The surface this nanobody covered on its target, a DJ-1/PfpI family protein from Enterobacterales, was a patch of helices and adjoining loops where small nonpolar side chains lay among charged ones. Everything said here about binding came from computed assessments of predicted structures, not from measurement.

Target sequence: FRSLFDAVVLPGGPQGSANLAANPAVIAFVARHDAAGKLICPICSAAARVLGAHGLLKGRRYVCSGDLWKAVPEGVYVDAPVVEDGNLISGKGLGHVFDFALTLSARLLGDDVPVREQAEHIYYSW

Starting nanobody, numbered sequentially rather than by an antibody scheme: DVQLQESGGGLVQAGGSLRLSCAASGSLFNIFVMGWWRQAPGKEREFVARILSSGNIKLADSVKGRFTISIDSAENTLALQMNRLKPEDTAVYYCFAVDESEYWGQGTQVTVSS

The predicted pose of the binder on its target:
Amino acid sequence: FRSLFDAVVLPGGPQGSANLAANPAVIAFVARHDAAGKLICPICSAAARVLGAHGLLKGRRYVCSGDLWKAVPEGVYVDAPVVEDGNLISGKGLGHVFDFALTLSARLLGDDVPVREQAEHIYYSW
Amino acid sequence: DVQLQESGGGLVQAGGSLRLSCAASGSLFNIFVMGWWRQAPGKEREFVARILSSGNIKLADSVKGRFTISIDSAENTLALQMNRLKPEDTAVYYCFAVDESEYWGQGTQVTVSS
Repeated sequence: FRSLFDAVVLPGGPQGSANLAANPAVIAFVARHDAAGKLICPICSAAARVLGAHGLLKGRRYVCSGDLWKAVPEGVYVDAPVVEDGNLISGKGLGHVFDFALTLSARLLGDDVPVREQAEHIYYSW
Repeated sequence: DVQLQESGGGLVQAGGSLRLSCAASGSLFNIFVMGWWRQAPGKEREFVARILSSGNIKLADSVKGRFTISIDSAENTLALQMNRLKPEDTAVYYCFAVDESEYWGQGTQVTVSS
């Protein structure tokens, strides 16, 4: 049995997301972590361009940038800064990257307290 | 920018076939999806079919087994083959594409008479 990471974070960007989505090894890596219940954390276009493109959003609540959700009718789009659905944590875009990162960190630690302290340290309301 | 132009609409009897085309031009580099939505009078637009840049295809349940979506890569043309048409398929059919922003064609009327 091979150890898996606790979270897989998928960065955005249209070309970057397209490159990740086109690589079968990347998709297999993401799918293995998803099947094992590990955190899958796309931000910006990555929810649609990587996960949506490979059927990984079916029936799941998520957010992505722009109008990309129109390509993923099988997913349940929720227009919010950050959307959590089980092991899926998605962020809308760069304007919400702190909310996304802090939410992800709280899930990894299993504790909001150190994350709230870090947010206060950087003068960010979370 | 992306420009989309539909063609191929018209009047057809129930049980008949039509083929819609959508010619795409402009900055197509980052297009993630192309597809079709339709709008019957007095109703909201509804999803019909789409094809992702990966080649992955999704069809609405109401058209599965009757409609086929394809891309002619040589001409950057999206097609919708519509077979066994029903009066319920009567609508304006819109080509759409998304790169981060959505783009729509002007629409082409499909009318299915009984």

At the outset, the binder's CDR1 residue Phe32 lay against target Ala48, Arg49, Ala53, Leu68 and Ala71. From CDR2, Arg50 reached target Ala71 and Glu74, while CDR3 ran along target residues 65 to 70 and met Arg49. Each mutant was built on, and compared with, the best design so far, called the working design.

D99Y with E102S, both in CDR3, gave a predicted gain. Tyr99 kept the backbone hydrogen bond to target Arg49 and added contact with Pro14. Glu102 had formed a salt bridge with target Lys70 but sat near the like-charged Asp67, whereas Ser102 hydrogen-bonded to both. Relief of that repulsion may have helped, though the substitutions were not tested separately. Both were carried forward.

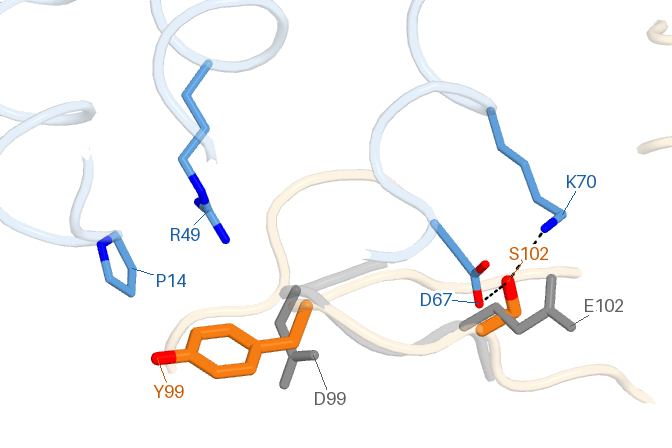
E102S and D99Y near target Pro14, Arg49, Asp67 and Lys70, with old side chains gray, new ones orange and target residues blue. Dashes in these pictures mark polar contacts in a single prediction; the text goes by what most predictions agree on, which may be fewer bonds.

Combining F32L in CDR1 with S101G in CDR3 produced a large predicted loss, with no reliable binding arrangement. Phe32 had rested on target Ala48, Arg49, Leu68 and Ala71, while Ser101 only grazed Asp67. A smaller side chain at 32, a floppier CDR3, or both could have been responsible.

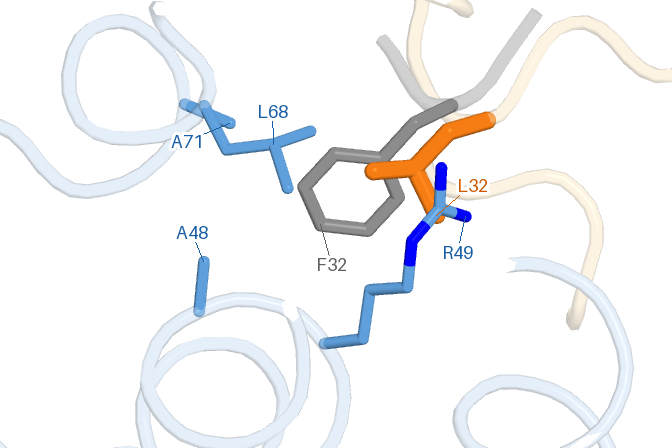
F32L beside target Ala48, Arg49, Leu68 and Ala71.

E100Y, in CDR3, was predicted to diminish binding. The backbone hydrogen bond to target Asp67 survived, but the salt bridge with Arg49 and the hydrogen bond to Ser65 disappeared. A carboxylate apparently suited those partners better than a neutral ring.

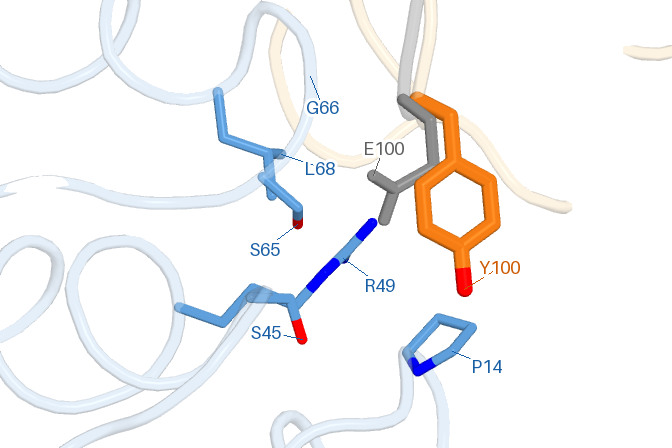
E100Y among target Pro14, Ser45, Arg49, Ser65, Gly66 and Leu68.

With F32P and E100W together, the modelled interface deteriorated sharply, and the nanobody could not be placed dependably. The pair removed both the ring lying over target Leu68 and Ala71 and the charge facing Arg49, and proline may also have distorted CDR1. The blame could not be divided.

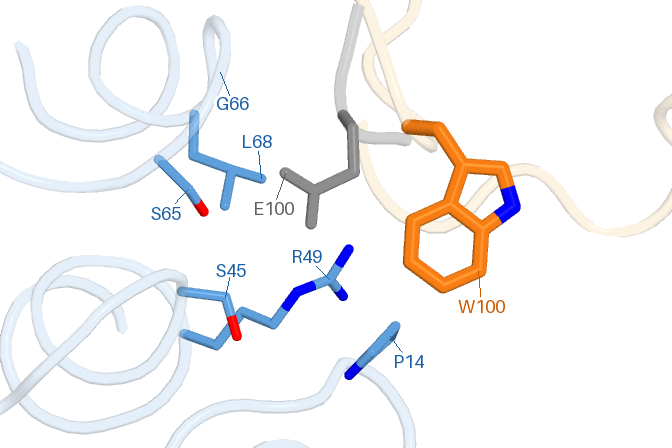
E100W laid onto the working design's pose, near target Arg49, Ser65 and Leu68.

V33Y, in CDR1, brought a large predicted loss on its own. Val33 had sat against target Ala71, and the tyrosine version yielded no trustworthy complex. There was probably too little room for an aromatic ring.

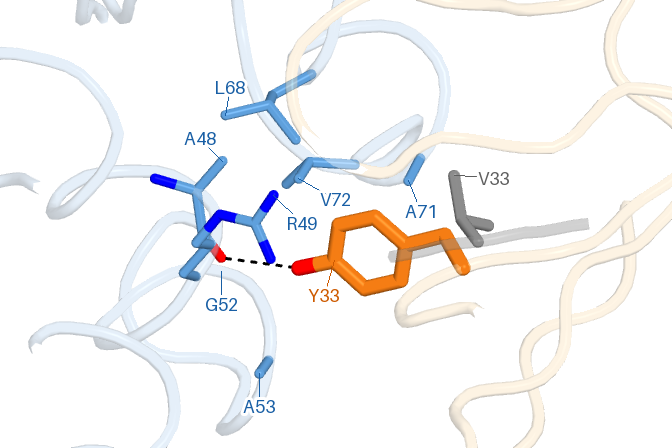
V33Y with target Ala71 and nearby Ala48, Leu68 and Val72.

F96L, at the base of CDR3, was predicted to boost binding greatly. Phe96 had by then only brushed target Lys70, whereas Leu96 settled against it. Leucine may have fitted the lysine's hydrocarbon stem better than a rigid ring, although so modest a contact change hardly explained the size of the effect. This mutant became the working design.

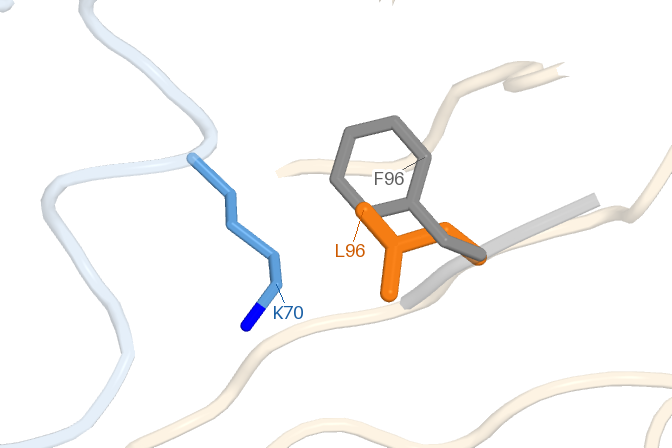
F96L next to target Lys70.

Pairing F32Q with the CDR2 substitution L52F led to a predicted loss. Gln32 hydrogen-bonded to target Arg49 and still met Leu68, but gave up Ala48, Ala53 and Ala71. Phe52 spread onto those alanines and Arg49, where Leu52 had touched only Ala53. The nanobody shifted, and its Tyr99 lost target Pro14 and Arg49. Covering the patch from CDR2 seemingly did not replace the original arrangement.

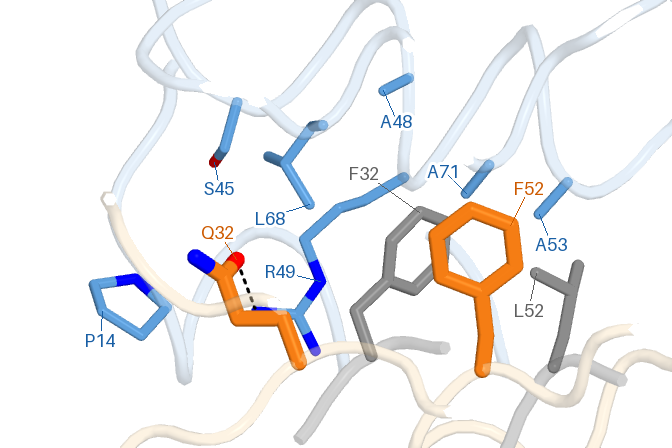
F32Q and L52F around target Ala48, Arg49, Ala53, Leu68 and Ala71.

S101T left predicted binding essentially unchanged. Threonine, like serine, made only glancing contact with target Asp67, so the extra methyl group appeared to have little to do. Ser101 stayed.

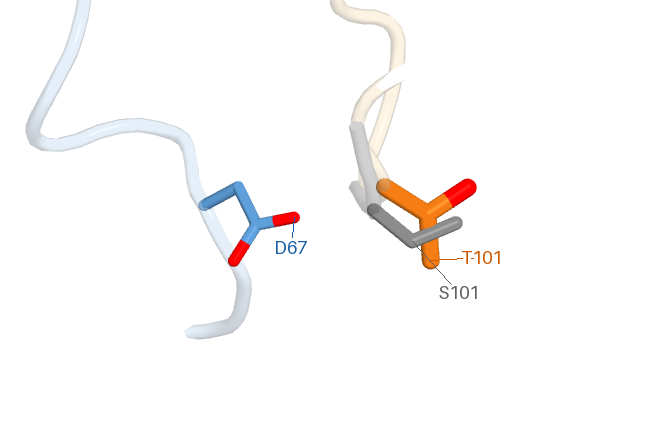
S101T beside target Asp67.

The modelled interface deteriorated badly under F32R plus L96I, leaving no credible docked structure. Arginine would have put a positive charge on a largely nonpolar patch beside target Arg49, and isoleucine changed the branching of the side chain that met Lys70. Either might have been disruptive.

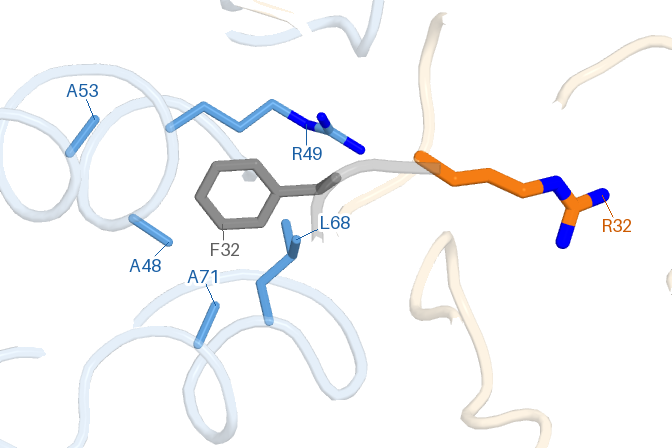
F32R with target Ala48, Arg49, Ala53, Leu68 and Ala71.

F32L, this time alone, was predicted to diminish binding. Leucine held on to target Ala48, Arg49, Leu68 and Ala71 but lost Ala53, and a regained backbone hydrogen bond from binder Asn30 to Arg49 did not compensate. Being hydrophobic was apparently not enough, as the broader ring seemed to fill this site better.

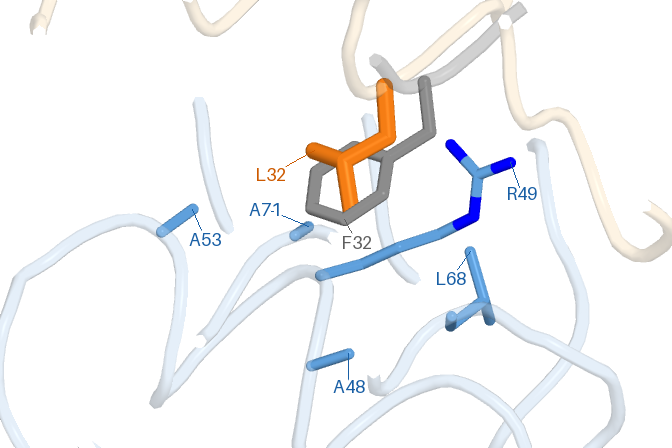
F32L against target Ala48, Arg49, Ala53, Leu68 and Ala71.

A mutant carrying N30S in CDR1 and Y99F showed a predicted loss. Phe99 reproduced the tyrosine's contacts with target Pro14 and Arg49, while Ser30 lost the asparagine's faint touch on Gln15 and Arg49. Binder Phe32 also came away from target Ala48, Arg49 and Ala53. That rearrangement may have been the cost, but it could not be pinned on either substitution.

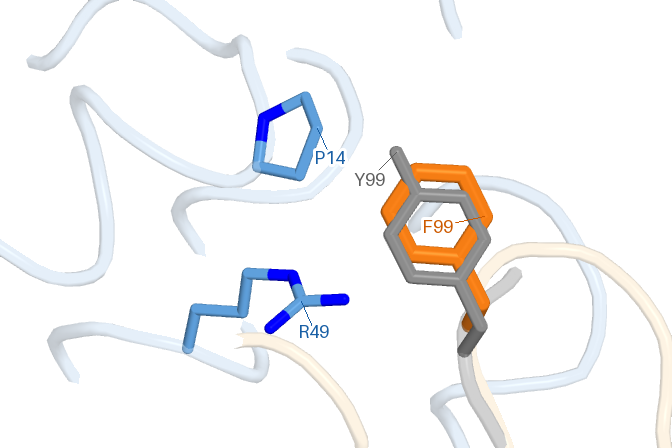
Y99F near target Pro14 and Arg49.

F29P in CDR1, together with E100R, also registered a predicted loss. Pro29 dropped a marginal contact with target Gln15. Arg100 reached target Pro14 and kept the backbone bond to Asp67, but forfeited the Arg49 salt bridge and Ser65 hydrogen bond. This echoed E100Y, now with like charges brought together, though the proline may have contributed.

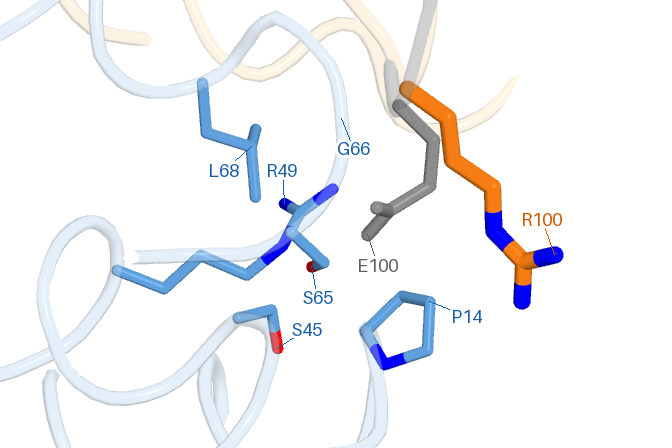
E100R among target Pro14, Ser45, Arg49, Ser65, Gly66 and Leu68.

Y99M with S101Y made no appreciable difference to the modelled interface. Met99 lost target Pro14 while retaining the backbone bond to Arg49, and Tyr101 leaned on target Gly66 where serine had skimmed Asp67. The effects may have been small or may have cancelled, and neither substitution was kept.

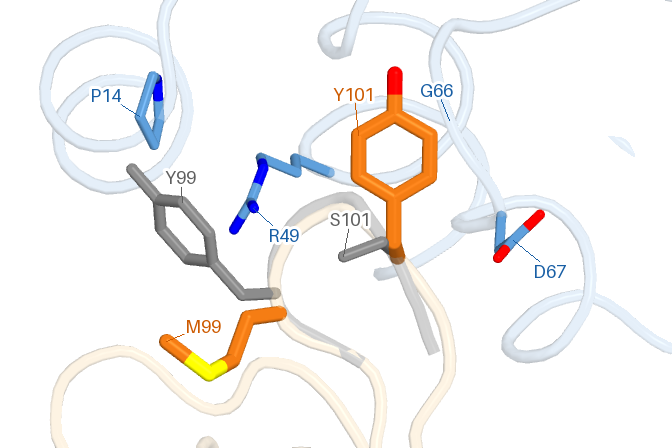
Y99M and S101Y with target Pro14, Arg49, Gly66 and Asp67.

F32S was predicted to diminish binding severely, and no convincing complex emerged. A small polar side chain could hardly span target Ala48, Arg49, Ala53, Leu68 and Ala71 as the ring had. Along with the milder F32L result, this suggested that nonpolar bulk here anchored the nanobody.

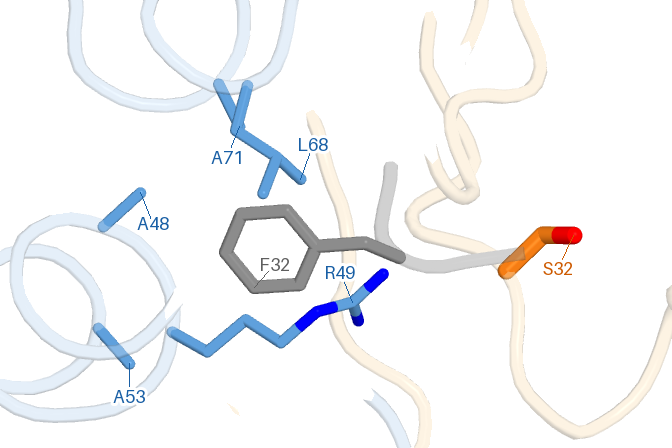
F32S facing target Ala48, Arg49, Ala53, Leu68 and Ala71.

Predicted binding held about level with N30R. Arginine hydrogen-bonded to target Gln15, which asparagine had scarcely reached. A bond at the edge of an interface competes with water, which may be why it earned little. Asn30 remained.

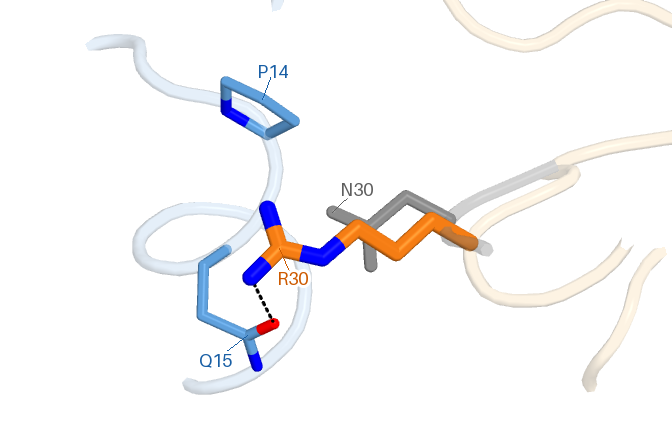
N30R beside target Pro14 and Gln15.

R50P, in CDR2, caused a large predicted loss. Arg50 had lain against target Ala71 and hydrogen-bonded to its backbone, whereas proline made no lasting contact. Binder Lys58 picked up bonds to the backbone of target Gly52 and Ala71 without rescuing the design. Both the missing arginine and strain from proline in a beta strand were plausible causes.

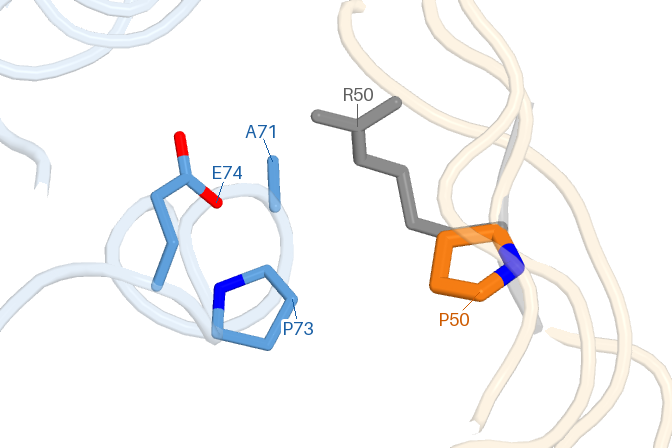
R50P near target Ala71, Pro73 and Glu74.

V33A with Y99I improved the modelled interface. Ala33 touched target Ala71 more lightly than valine had, and Ile99 kept the backbone bond to Arg49 while leaving Pro14. Binder Asn30 now met target Pro14 and Gln15 and bonded through its backbone to Arg49, although some contacts elsewhere lapsed, including that of binder Phe32 with target Ala53. Trimming bulk may have let CDR1 settle differently, but neither substitution could be credited alone. Both were retained.

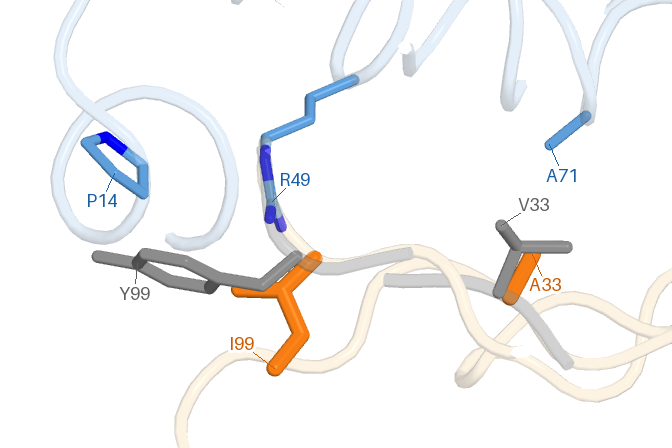
Y99I and V33A with target Pro14, Arg49 and Ala71.

That mutant was the best overall, differing from the start by V33A, F96L, D99I and E102S. It showed a large predicted gain over the starting nanobody, with a confidently modelled interface.

Final sequence: DVQLQESGGGLVQAGGSLRLSCAASGSLFNIFAMGWWRQAPGKEREFVARILSSGNIKLADSVKGRFTISIDSAENTLALQMNRLKPEDTAVYYCLAVIESSYWGQGTQVTVSS

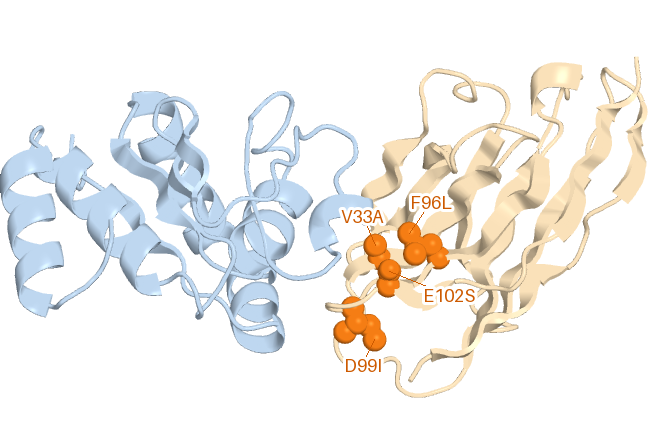
The whole final complex, with the target pale blue, the binder pale orange and side chains that differ from the start as orange spheres.

For this target, the predictions favored phenylalanine at binder position 32, over the patch around target Ala48, Leu68 and Ala71, and glutamate at 100, facing target Arg49 and Ser65. They favored arginine at 50 against target Ala71, though only proline was tried in its place. Target Lys70 was best served by leucine at 96, flanked by the binder's framework Trp37 and Trp104. The best design also had a small neutral hydrogen-bonding residue, serine, at 102 between target Asp67 and Lys70, and a small side chain at 33, although each arrived as half of a pair.

Binder position 99 kept its backbone bond to target Arg49 with every side chain tried, and 30 and 101 each accepted a substitution with little predicted effect. What the predictions argued against was shrinking the ring at 32 or making that position polar, removing the acid at 100, putting a bulky aromatic at 33, and placing proline at 50.